# Antibody Fv mutations against a Rhodobacterales STAS domain protein

The target was a STAS domain-containing protein from Rhodobacterales, and the sequence used may represent only one domain of it.

Target sequence: MPDIHFHALGPGRARSGEDPLIPFLIGARHAPVTISARDVPRLDAHRLQVLLVAQRQWAADGAEFRLTDLSPGFRDGLERLGLDGDHFDGEVQA

The site had two parts: a helical face running from Q49 to A60, and an acid-rich stretch from E79 to the C-terminus, mostly in loops. The starting binder, an antibody Fv, met the helical face with its light chain (LC) and the acidic stretch with both that and its heavy chain (HC).

Starting Fv: VH: QVQLQESGPGLVKPSETLSLTCTVSGSSLSSFKVHWVRQPPGKGLEGLGVIYQSGRTRYNSALMSRVTISKDNSKSQVSLKMSSLTAADTAVYYCARSRLHPILDVWGQGTTVTVSS VL: DIQMTQSPSSLSASLGDRVTISCSASQGIIAFLNWYQQKPDGTVKLLIYYADNLESGVPSRFSGSGSGTDYTLTISSLQPEDIATYYCQQGLILPRTFGGGTKLEIK

Modelled complex:
């Protein structure tokens, strides 16, 4: 069904032009989104900041924001930056 | 509705170990994080640590050698143990949950602990 | 650690007054800033999350604003039940840290 908003993060940030994460988020405003980190062993600071702002914005909108497939290395990277390794995890039950 | 309630001894002696319990009702303990926060008399709030849904813990670095947080999901209880107590550990102790990241949206009533010989 | 500075530390105001409480972070926190109310009996409640979102059940006279390092809690018309100490808290970087509190009294 086309009403699922899904984005797979690339292994690195786009080398030129706007990173595709940004137009995806703009186009999916007010709708639930799922973003997969399957291909990202460690997230760059630029895309992390975008995800943090988006998480806050989706919470304010009352819409679901999911970041999935986080590797242990990805979570360790969050902890090295002082964030909770579970920072992007939602509640287990609704 | 989710409720948290602290319990434990009101008076403990210096050098002993404090043992407090946070009892959770109205929701599964496995679905959110539980924080311990204290407030010394006339002072502000100080976070002690957090236990995650998974049972993983994180502690305030100034206190991490003396503090242990654990839980028992089947009893809906979270425990705080703090060793080597001094008068500086006299405080009201709260447990609180975070459901939405990193927001403490439900708090217990608090329990007063006095450390005195 | 991120230091949170609240001002004023205490405040006395009349019923119906507009009250403003400030909170400043030692570095940017991307509006991961929450406000809590602690009543005189010690009970603590969440008022505002993510700088400007009102928690369910909180009266609309409470509002929040701010960005970067500087945040504000406003009570548009002070009521008797607003006697409390108010704390800000940053939720971005571990450890989570609280401001020193603002004790609000009514003349």
């Amino acid at each position: 069904m086309p009403d699922i908003h899904f984005h797979a993060l690339g292994p690195g940030r786009a080398r030129s032009g706007e990173d595709p994460l940004i137009p995806f988020l703009i186009g999916a405003r007010h709708a639930p989104v799922t973003i997969s980190a399957r291909d990202v062993p460690r997230l760059d600071a630029h895309r992390l900041q975008v995800l943090l702002v988006a998480q806050r914005q989706w919470a304010a909108d009352g819409a679901e924001f999911r970041l999935t497939d986080l590797s242990p290395g990805f979570r360790d990277g969050l902890e090295r930056l002082g964030l909770d390794g579970d920072h992007f995890d939602g509640e287990v039950q609704a | 509705q989710v409720q948290l309630q602290e319990s434990g001894p009101g008076l403990v002696k210096p050098s002993e170990t404090l043992s407090l319990t946070c009892t959770v009702s109205g929701s599964s303990l496995s679905s959110f994080k539980v924080h311990w926060v204290r407030q010394p008399p006339g002072k502000g709030l100080e976070g002690l640590g957090v236990i995650y849904q998974s049972g993983r813990t994180r502690y305030n670095s100034a206190l991490m050698s003396r503090v242990t947080i654990s839980k028992d999901n089947s009893k809906s209880q979270v425990s705080l143990k703090m060793s080597s107590l001094t008068a500086a550990d006299t405080a009201v102790y709260y447990c609180a949950r975070s459901r939405l990241h990193p927001i403490l949206d439900v708090w217990g009533q608090g329990t007063t602990v006095t450390v005195s010989s | 650690d991120i230091q949170m500075t609240q001002s004023p530390s205490s405040l006395s105001a009349s019923l119906g007054d507009r009250v403003t409480i400030s909170c400043s972070a030692s570095q940017g926190i991307i509006a991961f800033l929450n406000w809590y109310q602690q009543k005189p009996d010690g009970t603590v409640k969440l008022l505002i999350y993510y700088a400007d979102n009102l928690e369910s059940g909180v009266p609309s006279r409470f509002s929040g604003s701010g960005s970067g390092t500087d945040y504000t809690l406003t009570i548009s018309s002070l009521q008797p039940e607003d006697i409390a100490t108010y704390y800000c808290q940053q939720g971005l970087i571990l450890p989570r840290t609280f401001g020193g509190g603002t004790k609000l009294e009514i003349k």

Numbering is sequential along each chain. Binder residues carry an HC or LC prefix, and unprefixed residues belong to the target. Nothing was made or assayed, so all structures and binding effects are predictions. Each mutant was built on and compared with the current lead, initially the starting Fv.

## 1. LC I93F

LC I93F was flagged as probably much tighter than the starting Fv. In CDR-L3, the isoleucine had packed only against G82, whereas the phenylalanine covered both G82 and L83. Glycine leaves the backbone exposed, and a flat ring may bury that surface and the adjacent leucine more fully. This mutant became the current lead.

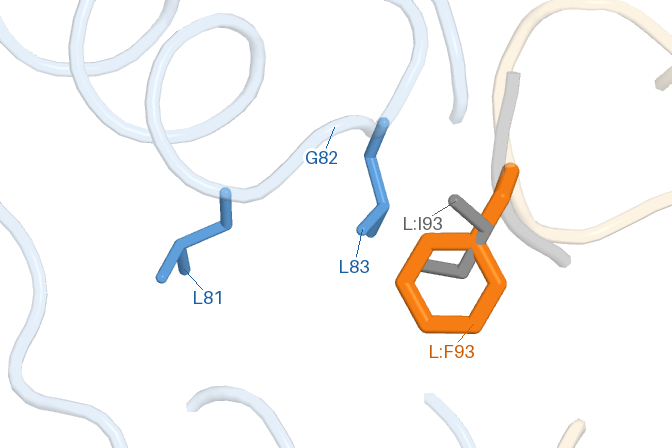
LC I93F beside target L81, G82 and L83, with the old side chain gray, the new one orange and target residues blue. Here and below, any dashes link polar atoms that lie close in one sampled model; the text counts only contacts that most of the models share.

## 2. HC R56N + LC A31D

Had HC R56N + LC A31D gone ahead, the current lead was expected to remain the better binder. The CDR-H2 arginine gave up a salt bridge to D86, which asparagine only grazed. In CDR-L1, the aspartate kept alanine's packing on target R56 and added a salt bridge, while LC I30 picked up L52. The new ion pair may not have repaid the lost one, though neither mutation was tried alone.

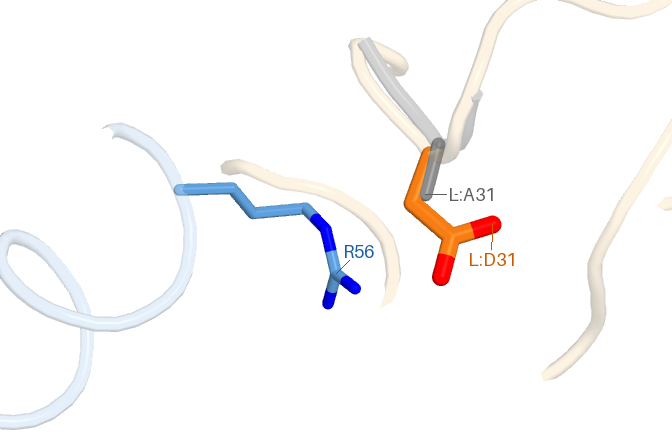
LC A31D beside target R56.

## 3. LC Y50D

Put simply, LC Y50D made the modelled binder stick much less tightly. The CDR-L2 tyrosine had lain across R56 and A59. Aspartate kept only the R56 contact and formed no salt bridge, despite its complementary charge. This part of the helix seemed to favor broad coverage over a short, charged group that is costly to strip of water.

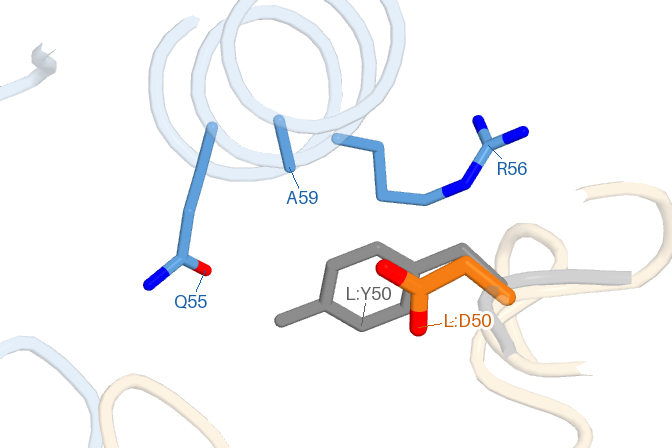
LC Y50D with target Q55, R56 and A59.

## 4. HC H101L + LC Y50D + LC L92N + LC R96Y

This combination was flagged as probably far looser than the current lead, and no reliable complex emerged. In the lead, HC H101 had brushed Q55 and H87, LC Y50 had covered R56 and A59, LC L92 had packed on L52 and L83, and LC R96 had paired with D84. The mutant repeated the unfavorable aspartate while removing both a hydrophobic side chain and a positive charge from CDR-L3, so several causes were plausible.

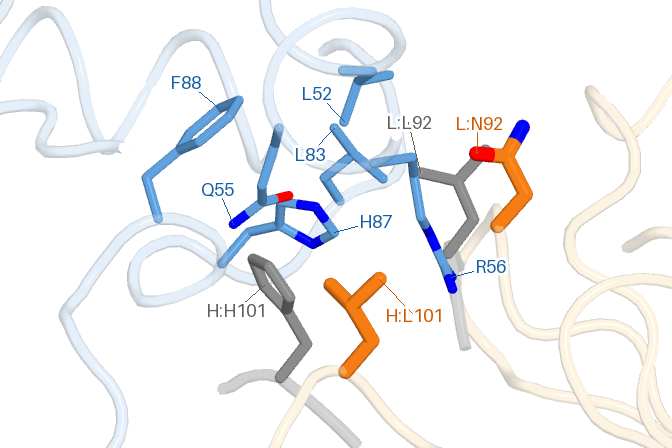
HC H101L and LC L92N with target L52, Q55, R56, L83, H87 and F88.

## 5. HC S31A + LC G91R

With HC S31A + LC G91R, the current lead was predicted to stay far ahead, and the mutant could not be placed with confidence. Both original residues had made only glancing contacts, HC S31 with E91 and V92, and LC G91 with H87. Arginine in place of glycine might have crowded or reshaped CDR-L3, but the pair was not separated.

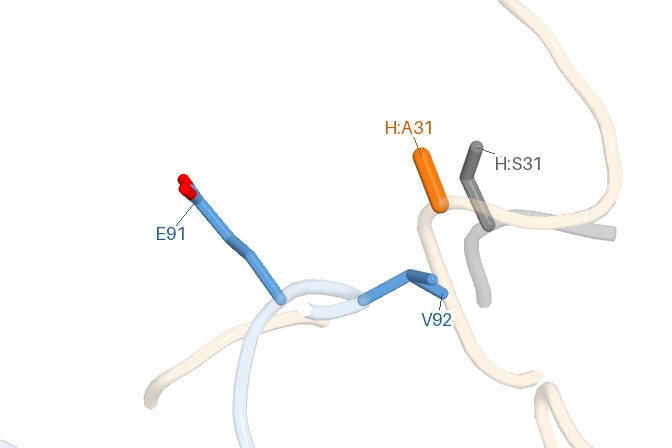
HC S31A near target E91 and V92.

## 6. LC L92W + LC L94Y

In short, LC L92W + LC L94Y greatly weakened predicted binding and left no dependable pose. LC L92 had spanned L52 and L83, while LC L94 had packed on L83 and D84 and shared a backbone hydrogen bond with G82. Two larger rings were perhaps more than this closely fitted loop could accommodate.

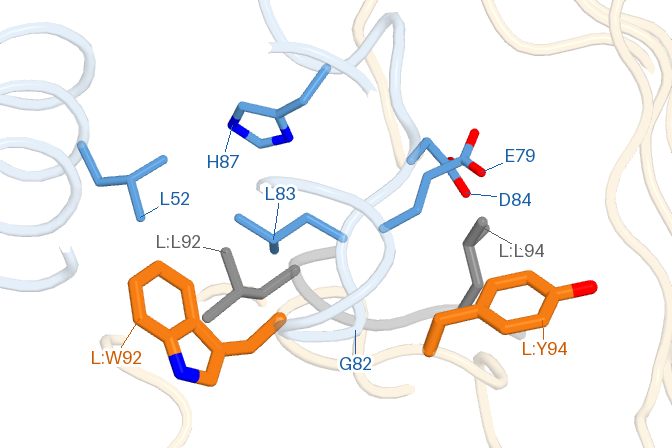
LC L92W and LC L94Y with target L52, E79, G82, L83, D84 and H87.

## 7. HC Q53R

HC Q53R came out as probably looser than the current lead. The CDR-H2 glutamine had hydrogen-bonded to the G90 backbone, but arginine found no stable partner, and HC R58 lost a salt bridge to D84. Extra positive charge near an acidic surface apparently did little when the side chain had nothing to pair with.

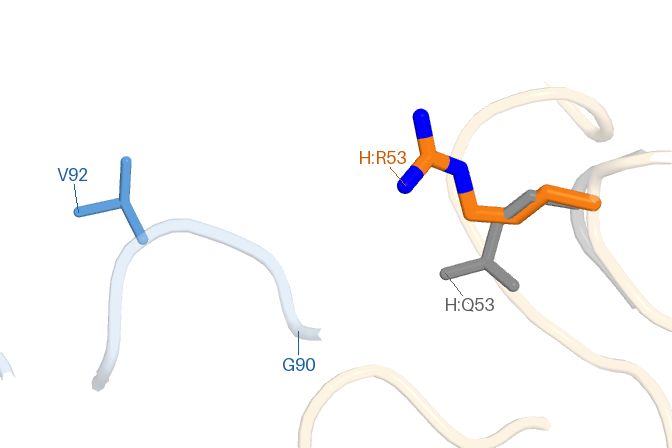
HC Q53R near target G90 and V92.

## 8. HC P102F + LC F32Y

With HC P102F + LC F32Y in place, the current lead was expected to be outperformed. LC F32 had packed on L52, R56 and H87. Tyrosine kept L52 and H87 and added hydrogen bonds to Q55 and the L52 backbone, as its hydroxyl allows.

Neither residue at HC 102 steadily touched the target, but the heavy-chain contacts rearranged. HC K33 gained salt bridges to D84 and D86, replacing those from HC R58 and HC R56, and the HC L100 backbone bonded to E91. Removing proline may have let CDR-H3 settle differently. Credit could not be divided, and both mutations were carried forward in the new lead.

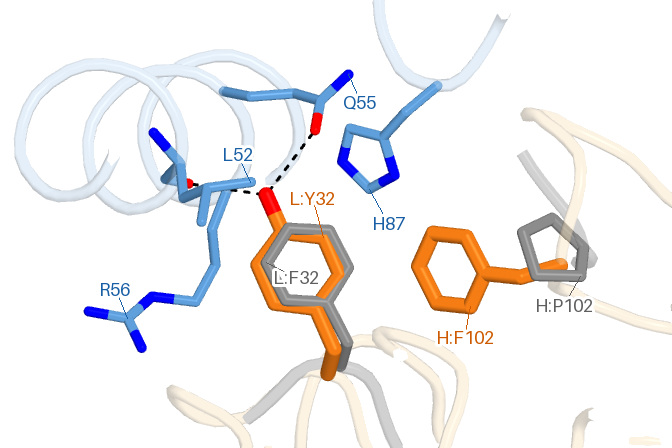
LC F32Y and HC P102F with target L52, Q55, R56 and H87.

## 9. HC S28G + HC S31K + HC R58H + LC F93I

Put plainly, these four mutations left the binder with a much weaker predicted hold. HC S28G lost packing on A94, HC S31K traded a hydrogen bond to the V92 backbone for glancing contacts, and HC R58H lost the E79 salt bridge. LC R96 regained a bridge to D84. The restored LC I93 reached both G82 and L83 here, so phenylalanine's earlier advantage probably involved more than simply touching L83. No single loss could be blamed.

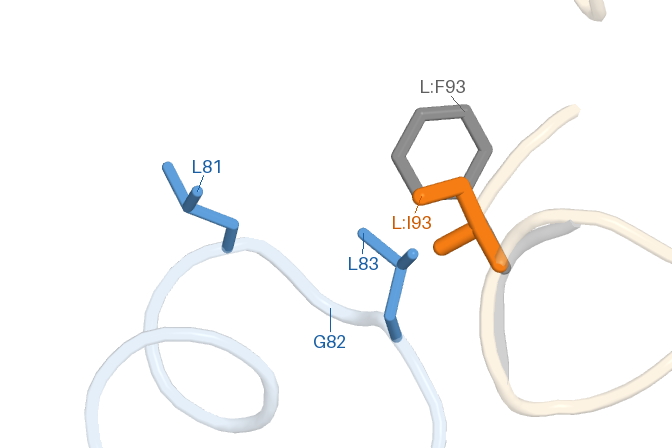
LC F93I beside target L81, G82 and L83.

## 10. LC L94V

LC L94V was flagged as probably looser than the current lead. The shorter valine kept the G82 backbone hydrogen bond and the D84 packing but no longer reached L83. HC H101 also left the D86 and D89 backbone for Q55, and HC R58 replaced HC K33 at D84. The cost may have come from this wider rearrangement as well as the lost packing.

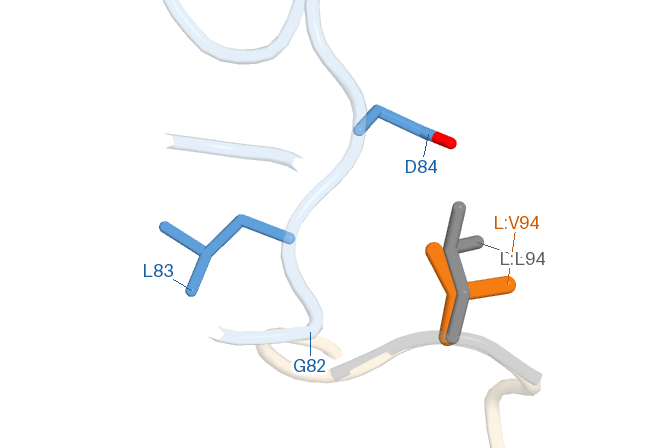
LC L94V with target G82, L83 and D84.

## 11. LC Y32L

Against LC Y32L, the current lead was computed to be by far the better binder. Leucine, with neither ring nor hydroxyl, lost both hydrogen bonds and the L52 packing, and merely brushed H87. LC I30 lost its backbone bond to R56, and LC N53 came off A60. New salt bridges from LC D52 to R56 and LC R96 to D84 apparently did not offset this looser fit along the helix.

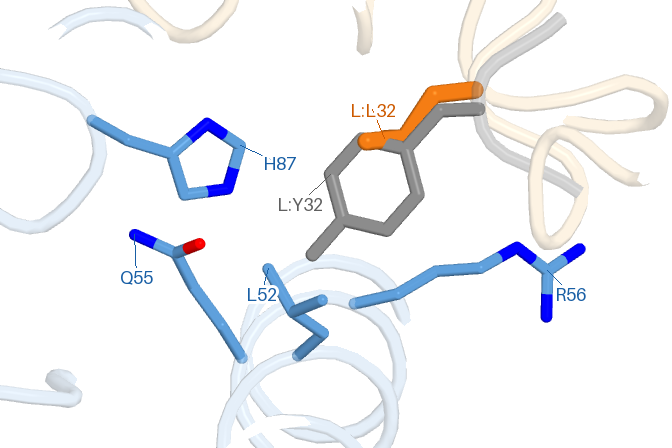
LC Y32L with target L52, Q55, R56 and H87.

## 12. HC R99M + HC H101K + LC Y32P + LC F93H

Simply put, this set made the modelled binder far less tight, with no trustworthy pose. HC R99 had only skimmed E91, but the other positions were well engaged: HC H101 with D86, H87 and D89, LC Y32 with L52, Q55 and H87, and LC F93 with G82 and L83. Disturbing three contacting loops at once probably left too little to orient the Fv.

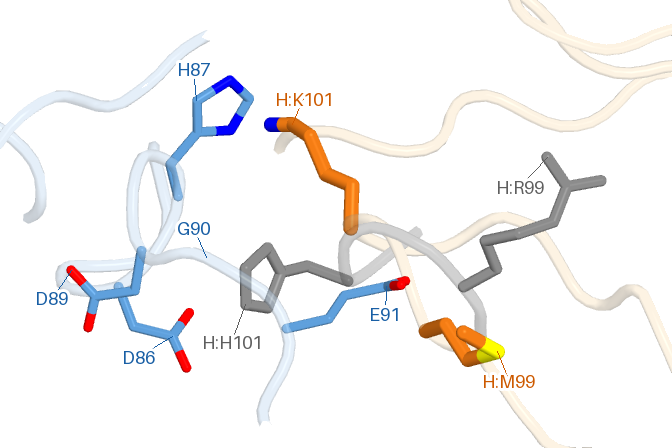
HC H101K and HC R99M, laid onto the lead's pose, with target D86, H87, D89, G90 and E91.

## 13. HC S28L + HC Y52R + LC Y50T + LC N53D

This mutant was marked as probably much looser than the current lead. HC Y52R exchanged a hydrogen bond to D84 and packing on D84 and D86 for salt bridges to E79 and D84. LC Y50T kept R56 but lost A59, as aspartate had. HC S28L weakened the A94 contact, and LC N53D stayed on A60, placing a charge against a nonpolar side chain. The added ion pairs seemed insufficient to cover these combined changes.

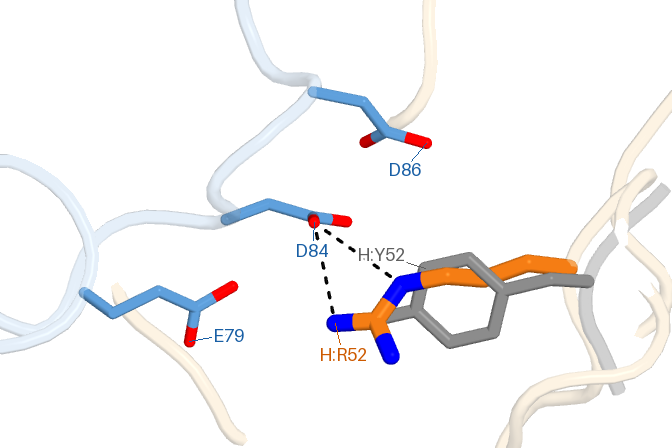
HC Y52R with target E79, D84 and D86.

## 14. HC L100K + LC L94V

Had HC L100K + LC L94V been adopted, predicted binding would have fallen far below that of the current lead. The CDR-H3 lysine kept leucine's backbone bond and packing with E91 but made no salt bridge. Valine again lost L83, HC H101 again moved to Q55, and HC K33 again released D84. The drop exceeded that with valine alone, suggesting a further cost from an unpaired lysine.

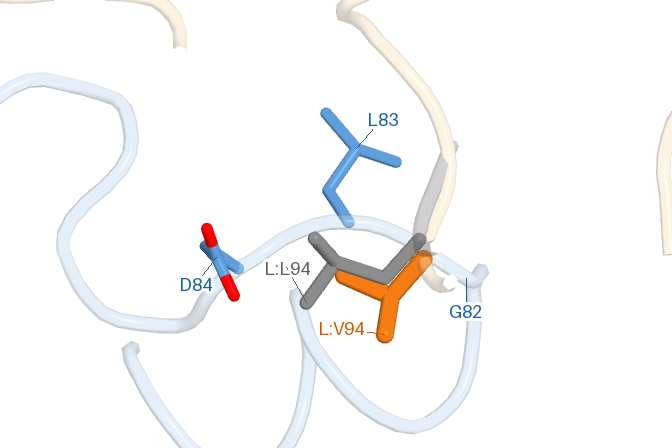
LC L94V with target G82, L83 and D84.

## 15. LC Y50A + LC R96Q

In brief, LC Y50A + LC R96Q made the binder stick less tightly in the prediction, and its pose shifted. Alanine lost A59 and scarcely met R56, while glutamine gave up arginine's marginal contact with D84. In the new pose, HC L100 moved from E91 to D86 and G90, and HC H101 bonded to the backbone of H87 instead of D86 and D89. The tyrosine may have helped fix the Fv's orientation, though it was not changed alone here.

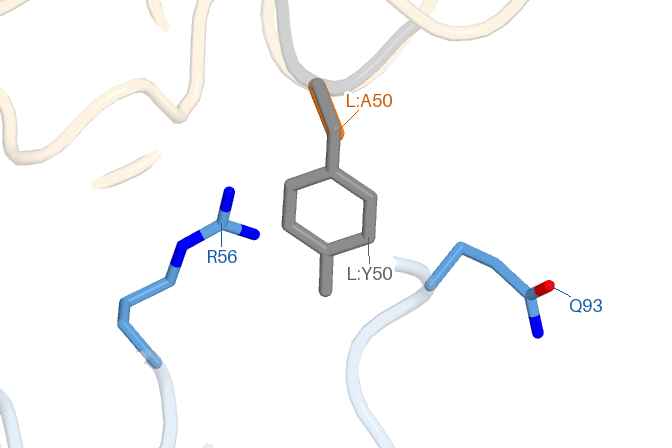
LC Y50A with target R56 and Q93, the old binder laid onto the new pose.

## 16. HC H101Y

HC H101Y was flagged as probably far looser than the current lead. The CDR-H3 histidine had hydrogen-bonded to the D86 and D89 backbone and packed on H87 and D89. Tyrosine only packed on Q55. HC K33 lost both salt bridges, although HC R56 and HC R58 took over those partners. Histidine's compact ring, with two nitrogens available for hydrogen bonding, probably fitted the loop in a way the longer tyrosine could not.

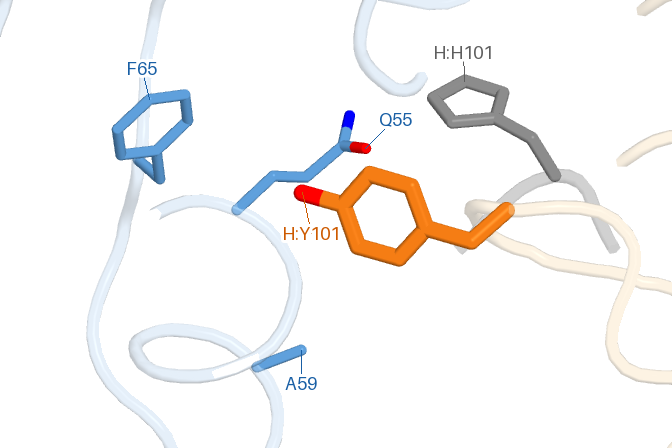
HC H101Y with target Q55, A59 and F65, the old binder laid onto the new pose.

## 17. LC Y32T

If LC Y32T had gone ahead, the current lead would have been roughly matched in predicted binding. Yet threonine kept none of tyrosine's contacts with L52, Q55 or H87. The backbone bond to R56 passed from LC I30 to LC Y50, and the two salt bridges seen with leucine reappeared. The contacts did not clearly explain why threonine fared so much better than leucine, but tyrosine was evidently replaceable in the model. The lead was kept.

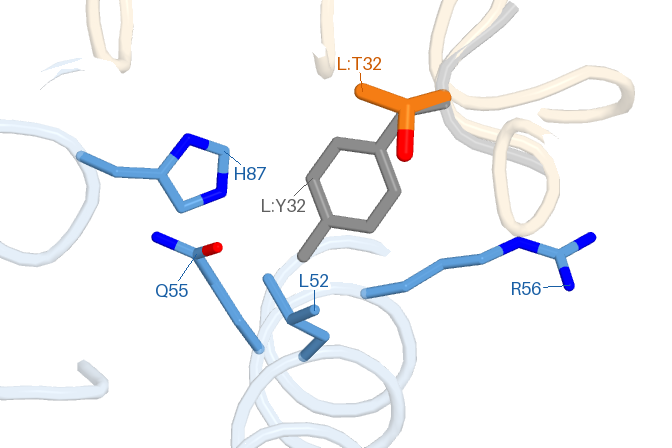
LC Y32T with target L52, Q55, R56 and H87.

## 18. LC I30L + LC D52N + LC N53L + LC L94V

Put simply, this set made the modelled binder stick more tightly. LC I30L kept L52 and added Q49, giving up a backbone bond to R56 while LC Y50 gained one. LC D52N turned a position without steady contact into a hydrogen-bond partner for R56. LC N53L extended packing from A60 to A59, a natural match of leucine with exposed alanines. LC L94V again lost L83. Since valine had been unfavorable alone, the gain probably came from the other three together, through fuller coverage of the helix. All four were carried forward.

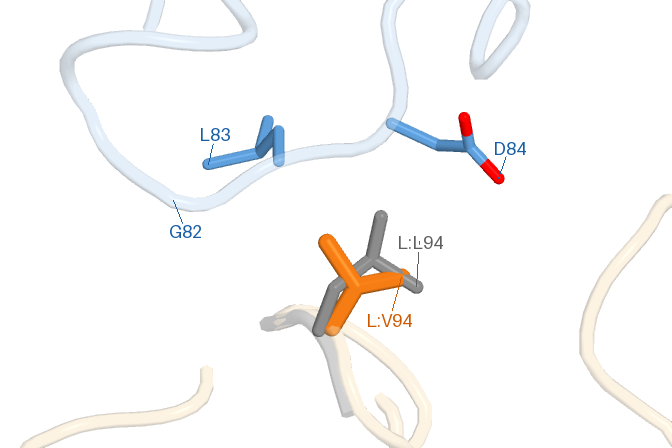
LC L94V with target G82, L83 and D84.

## Final design

Mutant 18 was the best overall, with a confidently modelled interface and much stronger predicted binding than the starting Fv. It carried HC P102F + LC I30L + LC F32Y + LC D52N + LC N53L + LC I93F + LC L94V.

Final Fv: VH: QVQLQESGPGLVKPSETLSLTCTVSGSSLSSFKVHWVRQPPGKGLEGLGVIYQSGRTRYNSALMSRVTISKDNSKSQVSLKMSSLTAADTAVYYCARSRLHFILDVWGQGTTVTVSS VL: DIQMTQSPSSLSASLGDRVTISCSASQGILAYLNWYQQKPDGTVKLLIYYANLLESGVPSRFSGSGSGTDYTLTISSLQPEDIATYYCQQGLFVPRTFGGGTKLEIK

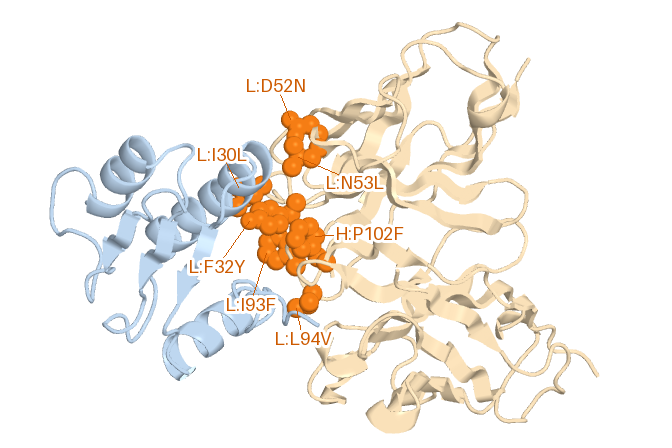
The final complex, with the target pale blue, the binder pale orange and side chains that differ from the start as orange spheres.

## What the target wants from a binder

On the helix, the predictions favored broad, uncharged coverage: tyrosine at LC 50 over R56 and A59 and, as a group, leucines at LC 30 and LC 53 with asparagine at LC 52. LC 32 worked with tyrosine or threonine, but not leucine. Around G82 and L83, they favored phenylalanine at LC 93, the clearest single gain, flanked by aliphatic residues at LC 92 and LC 94, the latter bonded to the G82 backbone.

On the acidic stretch, the preferred models paired HC K33 with D84 and D86, HC R56 and HC R58 with E79, and LC R96 with D84. HC Y52 covered D84 and D86, the HC L100 backbone held E91, and histidine at HC 101 bonded to the loop's backbone.

The predictions argued against shortening LC Y50, putting tyrosine at HC 101, enlarging LC 92 and LC 94 together, and adding unpaired positive charge at HC 53 or HC 100. New salt bridges did not rescue predicted binding when established packing or hydrogen bonds were lost across the interface.